Mutations in a minibinder against a Streptococcus suis DUF6176 family protein

The target was a DUF6176 family protein from Streptococcus suis.

Target sequence: MKLNVELSRFRVKEGKTVQVDEWMAFLNEHMEDTLLTLEGEKMYVETIFREVLDGREYLYWYSIQAEGGNEVEDSESYIDKKHLEYWEECIDPSYGMVDLEPQVIMIPKPIYETMEELDRQYDETFKK

Starting binder sequence: MYSQFYMMLYLAAKEFDPDFYEELKEFIRETLRNRGLTREERKEAVKEFVRENNPDIYDIFYR

The predicted pose of the binder on its target:
Amino acid sequence: MKLNVELSRFRVKEGKTVQVDEWMAFLNEHMEDTLLTLEGEKMYVETIFREVLDGREYLYWYSIQAEGGNEVEDSESYIDKKHLEYWEECIDPSYGMVDLEPQVIMIPKPIYETMEELDRQYDETFKK
Amino acid sequence: MYSQFYMMLYLAAKEFDPDFYEELKEFIRETLRNRGLTREERKEAVKEFVRENNPDIYDIFYR
Repeated sequence: MKLNVELSRFRVKEGKTVQVDEWMAFLNEHMEDTLLTLEGEKMYVETIFREVLDGREYLYWYSIQAEGGNEVEDSESYIDKKHLEYWEECIDPSYGMVDLEPQVIMIPKPIYETMEELDRQYDETFKK
Repeated sequence: MYSQFYMMLYLAAKEFDPDFYEELKEFIRETLRNRGLTREERKEAVKEFVRENNPDIYDIFYR
């Protein structure tokens, strides 16, 4: 099994803090449907972090994903559609994105074996 | 959810060069359907496409 572990930083547009609050609340309030967006992608962990540093607001995406899942190019999920609307409203395109390099990846054996089992079962669930 | 890498590229292209955005969209669609590539290989292909065709947008990914 090949895992992709990623952490990326983005900057929030000036004055969009309330909209980010709404965005995070939306994802949390619709968690069951949000989690459904992850299954076909082999996304095992996706976490969004938020900080204010020197008067500017940043969002971080942390993820653990196995290779060979679907790449989302168009989604009928209302979660993904609303997520993209908030993204366009809140994220500063002139800042871009900063990919941070993983240095040490620590996954206890029972958890890693669960991910391996999910990876092995993917074809039975999502490939016909 | 949607990949942040591609969402950022779409957002930047739409904001700064809408004609390039249309070309980028078609290239990404084609690249994402390529089952012979890994996730990282697809990202690198898209980065190379952006670097060759719109260096100003490419520089966004260096910070």

All structures were computed, and every effect comes from comparing predicted interfaces rather than from measurement.

1. The first mutant combined A12→N and R63→A in the binder. A12 had only grazed target P93, and R63 had no lasting contact. Computed binding went down, so the starting design remained the incumbent, the best design so far. Neither new residue gained a contact, while binder F16 lost target P93 and S94, and binder M8 lost target M97. Those losses may explain the decline, but neither mutation can be singled out.

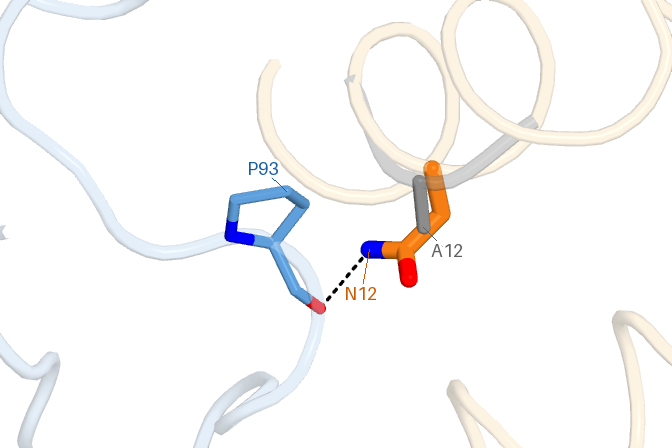
Close-up of A12→N with target P93, showing the old side chain in gray, the new one in orange and the target in blue. Here and below, any dashes link polar atoms that lie close in one sampled model; the discussion ignores those that don't recur across predictions.

2. I60→V shortened a side chain in binder helix 4 that lay against target G96. The prediction was essentially unchanged, and the incumbent stayed. Valine touched target S94 instead, suggesting that either branched hydrophobic residue could serve beside this loop.

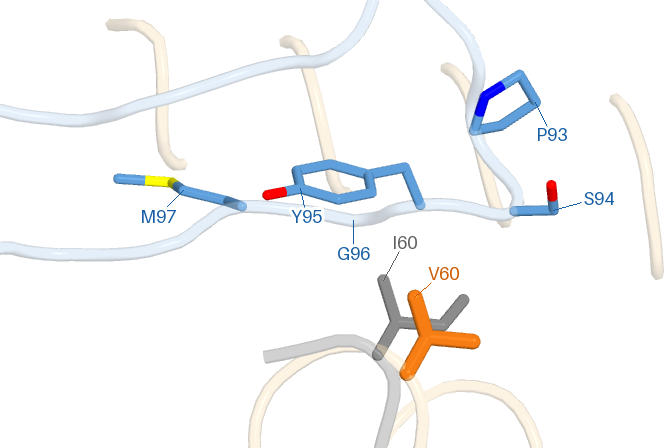
I60→V with target residues P93 to M97.

3. Y6→N, R39→Y and E40→Y were introduced together. Binder Y6 had brushed target E71, and E40 sat near the like-charged target E6. Binder R39 formed salt bridges with target E6 and E71 and hydrogen bonds with Q65 and, through its backbone, E67. The mutant scored far below the incumbent and was discarded. It could not be placed on the target with confidence. Replacing a cation and its neighbor with bulky rings may have disrupted the fit to this acidic patch, although Y6→N could also have contributed.

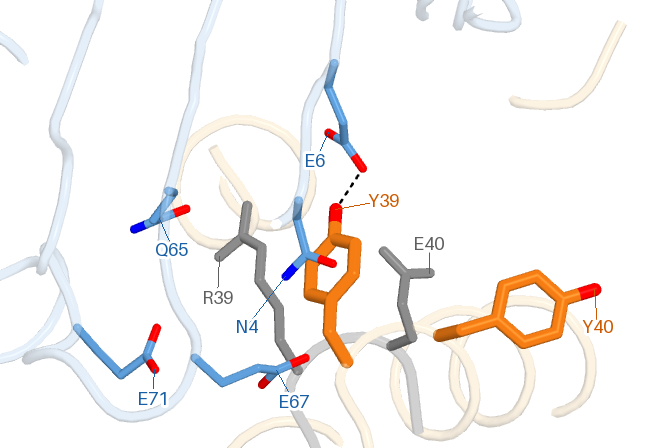
R39→Y and E40→Y with target N4, E6, Q65, E67 and E71.

4. Y2→I replaced a tyrosine in the binder's N-terminal loop that packed against target V72, S75, D80 and L84 and hydrogen-bonded to the S75 backbone. The mutant came out level in the prediction and was not adopted. Isoleucine retained S75 and D80 and bonded to D80 through its backbone. This and new contacts elsewhere perhaps offset the missing ring.

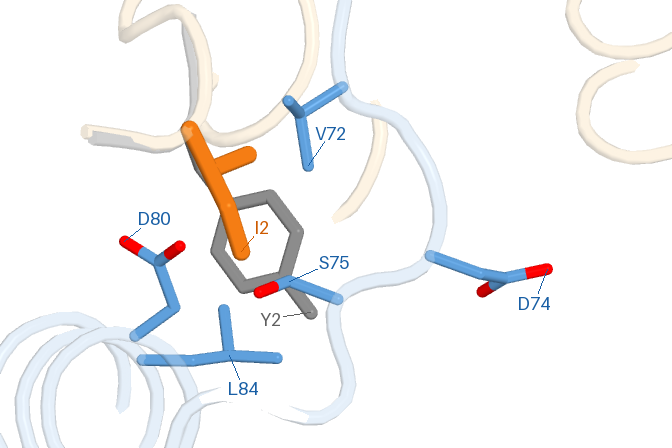
Y2→I with target V72, D74, S75, D80 and L84.

5. M1→Y altered the binder's first residue, which lay against target L27 and H83 and made backbone hydrogen bonds to T37 and E41. This gave a poorer predicted binder, which was dropped. Tyrosine additionally reached target T34 and E46, but exchanged the T37 bond for one to D80, and binder Y2 lost target L84. The rigid ring probably displaced a terminus that flexible methionine had seated better.

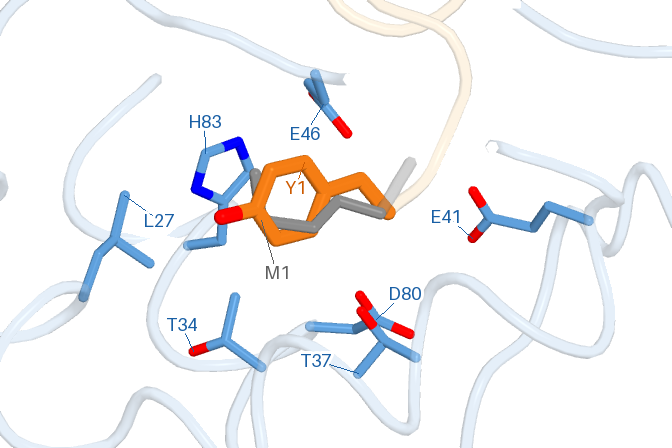
M1→Y with target L27, T34, T37, E41, E46, D80 and H83.

6. R39→K exchanged cations in binder helix 3, where arginine engaged target E6, Q65, E67 and E71. Computed binding hardly moved, leaving the incumbent in place. Lysine preserved all of these interactions except the E71 salt bridge, which thus appeared dispensable.

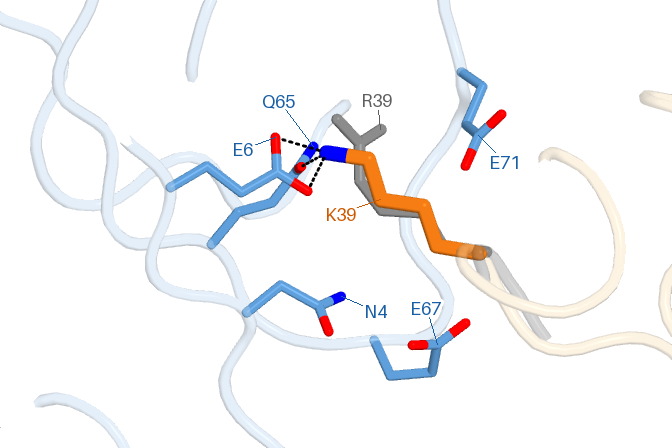
R39→K with target N4, E6, Q65, E67 and E71.

7. Q4→P changed a residue near the start of binder helix 1 that rested against target F10, W61 and W87. The mutant came out ahead in the prediction and became the incumbent. Proline kept all three partners, while binder M1 added packing on target T37 and I79, and Y2 on E73. Proline is well tolerated in a helix's first turn, and its nonpolar ring plausibly suited the aromatic cluster while steadying the N-terminus.

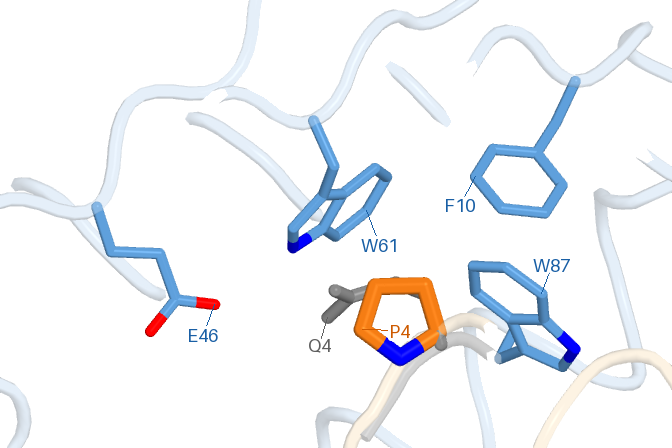
Q4→P with target F10, E46, W61 and W87.

8. R33→F and K43→V removed two binder cations, paired with target E73 and E6 respectively. Computed binding went down, and the pair was rejected. Neither hydrophobic replacement held a contact. The lost salt bridges were the likely cause, though their separate contributions were not resolved.

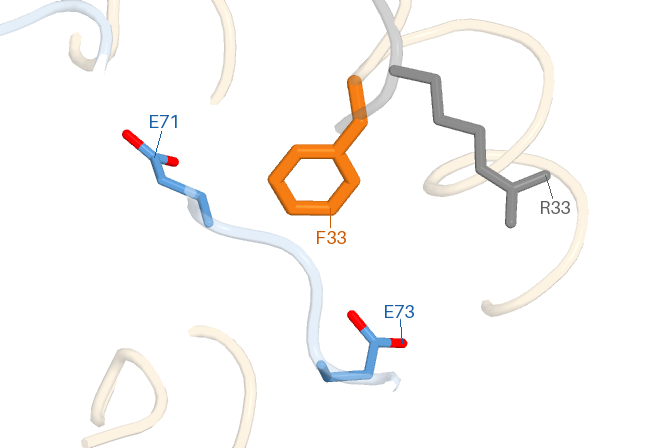
R33→F with target E71 and E73.

9. F16→I replaced a ring in binder helix 1 that covered target P93 and S94. The mutant scored below the incumbent and was set aside. Isoleucine made no persistent contact, and binder E15 also lost target P93. The shorter, branched side chain presumably could not reach this loop.

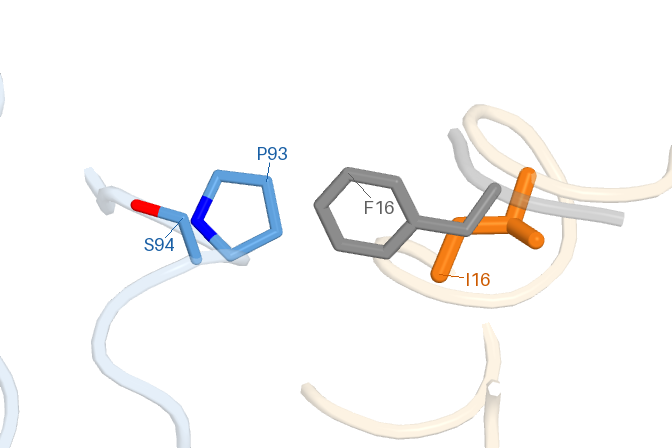
F16→I with target P93 and S94.

10. F16→Y was paired with K47→Y. Binder F16 packed on target P93 and S94, whereas K47 only skimmed target D99. Predicted binding was about the same, so neither was retained. Y16 kept both partners, and Y47 remained marginal, near target M97 and D99. Taken with the isoleucine result, this suggested that position 16 benefited from an aromatic ring.

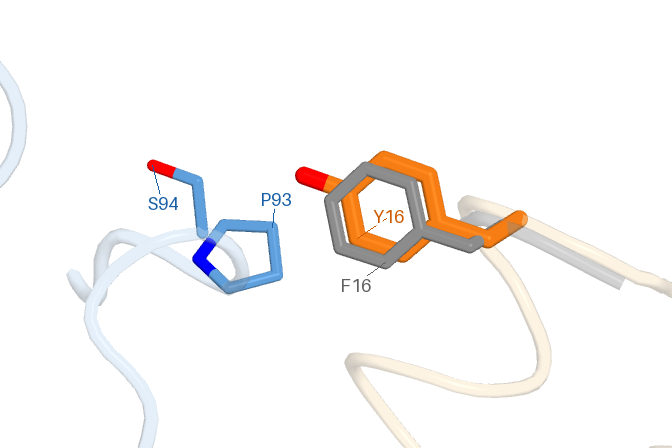
F16→Y with target P93 and S94.

11. The next mutant carried Y2→R, M8→V and R33→Y. Binder Y2 lay against target V72, E73, S75, D80 and L84; M8 contacted target F10, W87, I91, P93, G96 and M97; and R33 paired with target E73. It came out behind in the prediction and was abandoned. R2 formed a salt bridge with E73 but lost S75, D80 and L84. V8 reached only F10 and M97, and Y33 scarcely met target D74. The new ion pair probably could not repay so much lost packing.

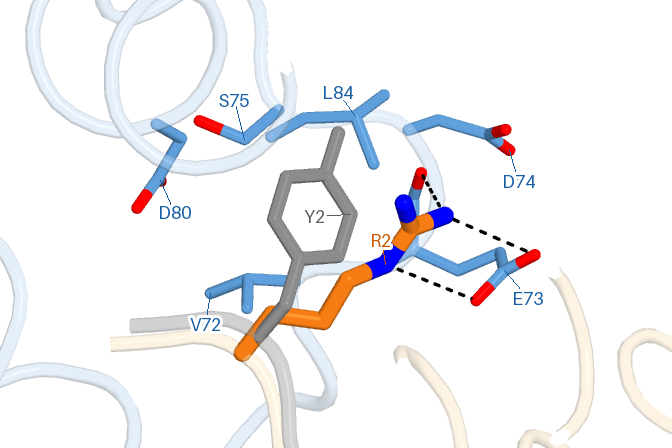
Y2→R with target V72, E73, D74, S75, D80 and L84.

12. M1→L, Y2→I and R39→Y were combined. Binder M1 packed on target L27, T37, E46, I79 and H83, Y2 spanned its site from target V72 to L84, and R39 bonded to target Q65 and E67. The result was a poorer predicted binder, and the incumbent stood. L1 lost packing on T37 and I79, and I2 lost V72 and L84. Y39 gave up Q65 but met target N4, E6 and E71, so tyrosine could be accommodated there. Thinner N-terminal packing or the lost charge may have been responsible.

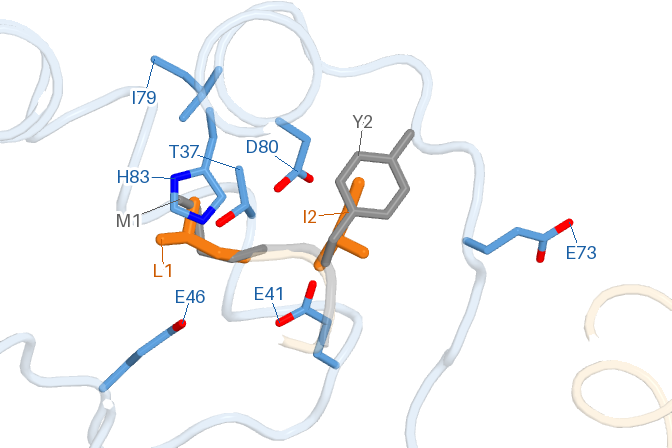
M1→L and Y2→I with target T37, E41, E46, E73, I79, D80 and H83.

13. M8→Q and E40→Q placed two amides in the binder. M8 had packed against target F10, W87 and the loop region from I91 to M97, while E40 faced the negative charge of target E6. Computed binding went up, and both mutations entered the incumbent. Q8 still packed on F10, W87 and G96, and added hydrogen bonds to W87 and the backbones of target D92 and G96. Q40 hydrogen-bonded to E6. Satisfying the loop's polar groups and relieving repulsion were both plausible benefits, but neither was tested alone.

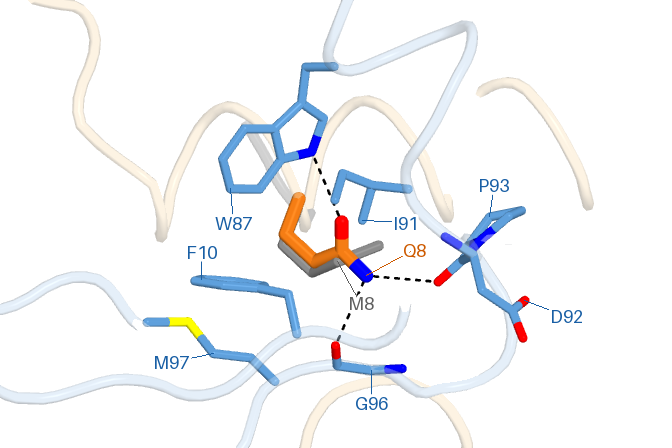
M8→Q with target F10, W87, I91, D92, P93, G96 and M97.

14. L11→Y, F61→L and Y62→F followed. Binder L11 touched target E88, I91 and P93, F61 packed on target M97 and shared a backbone hydrogen bond with it, and Y62 had no regular partner. The mutant scored above the incumbent and replaced it. Y11 lay against target W87 and E88, L61 kept the backbone bond, and F62 took over the packing on M97, which binder Q8 now also touched. Aromatic contact with W87 and repacking around M97 may both have helped.

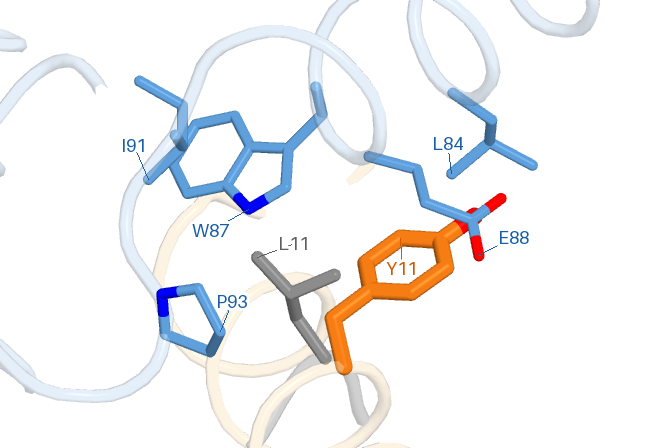
L11→Y with target L84, W87, E88, I91 and P93.

15. M1→L and Y2→I were tried again, with R39 intact. Binder M1 still occupied the site around target L27, T37, I79 and H83, and Y2 bonded to target S75 and D80. Computed binding went down, and neither mutation was kept. L1 again lost packing on T37 and I79, while I2 lost target V72 and the S75 bond. Since Y2→I alone had been neutral in an earlier background, the branched leucine was the likelier liability, though a joint effect remained possible.

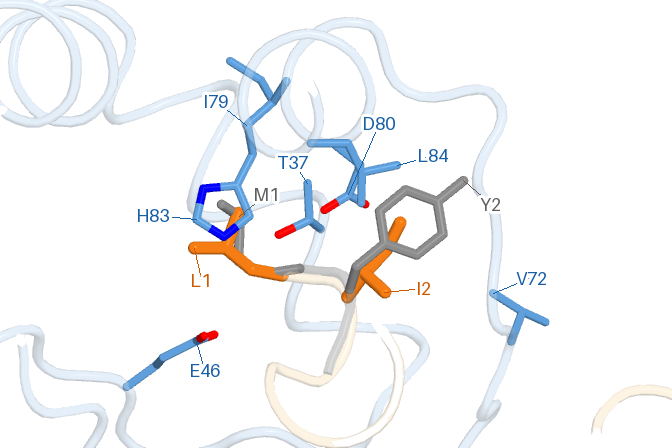
M1→L and Y2→I with target T37, E46, V72, I79, D80, H83 and L84.

16. Q8→N was combined with Q40→E and I60→V. Binder Q8 bonded to target W87, D92 and G96, Q40 by now only grazed target E6, and I60 touched target S94. The mutant came out behind in the prediction and was rejected. N8 packed on target F10 and W87 but made none of the hydrogen bonds, apparently being one methylene too short. E40 restored the like-charge pairing with E6. V60 kept S94 and had been neutral before, which pointed to the other two mutations.

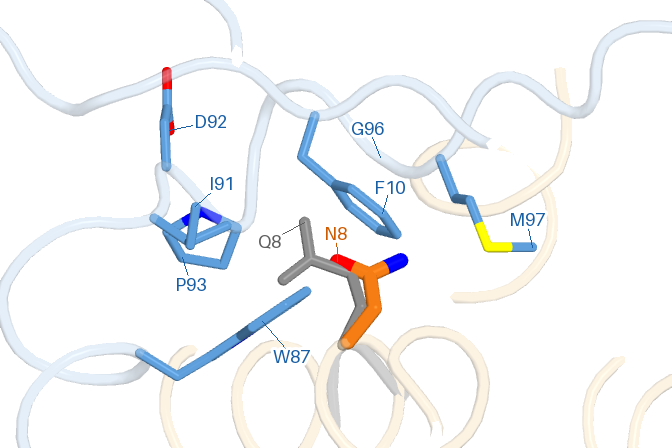
Q8→N with target F10, W87, I91, D92, P93, G96 and M97.

17. V50→I enlarged a residue in binder helix 3 with no sustained target contact. The mutant scored on a par with the incumbent, which was retained. Isoleucine likewise stayed clear of the target, and binder R39 rearranged its contacts without evident net effect.

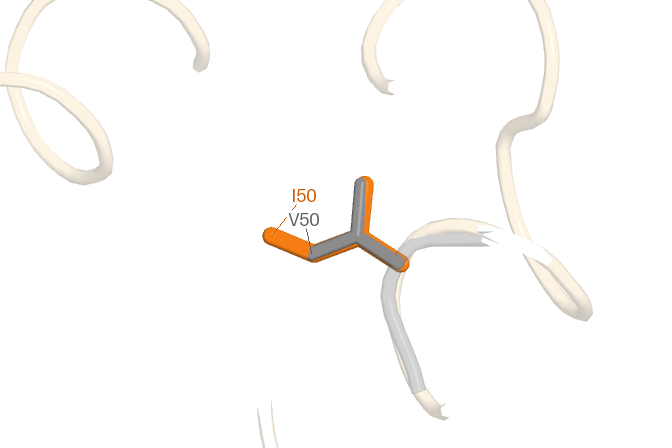
V50→I, with no target residue near enough to be drawn.

The best design was therefore mutant 14, carrying Q4→P, M8→Q, L11→Y, E40→Q, F61→L and Y62→F. It was a far better predicted binder than the starting design, with a confidently modelled interface.

Final binder sequence: MYSPFYMQLYYAAKEFDPDFYEELKEFIRETLRNRGLTRQERKEAVKEFVRENNPDIYDILFR

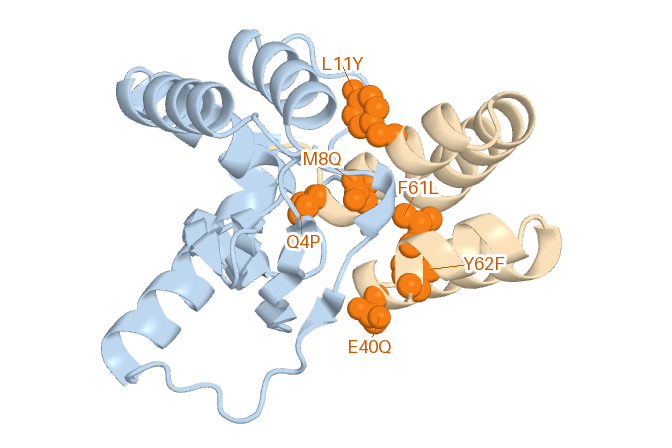
The final complex, with the target in pale blue, the binder in pale orange and the side chains that differ from the start as orange spheres.

For this target, the predictions favored an interface built on the binder's N-terminus and first helix. They preferred methionine at position 1, against target L27, T37, I79 and H83, with tyrosine or, on its own, isoleucine at position 2. Proline at 4 suited the target's F10, W61 and W87 cluster, and an aromatic ring at 16 covered target P93 and S94. Glutamine at 8, long enough to bond with target W87 and the D92 and G96 backbones, belonged to an improved combination, as did tyrosine at 11 and phenylalanine at 62, beside target W87 and M97 respectively.

Opposite the target's acidic E6, E71 and E73, the predictions favored cations at binder positions 33, 39 and 43, with lysine acceptable at 39, and a neutral amide at 40. They argued against tyrosine at 1 and isoleucine at 16. Less directly, because these came in combinations, they disfavored leucine at 1, shorter side chains at 8, a negative charge at 40, and trading the salt bridges for hydrophobic residues.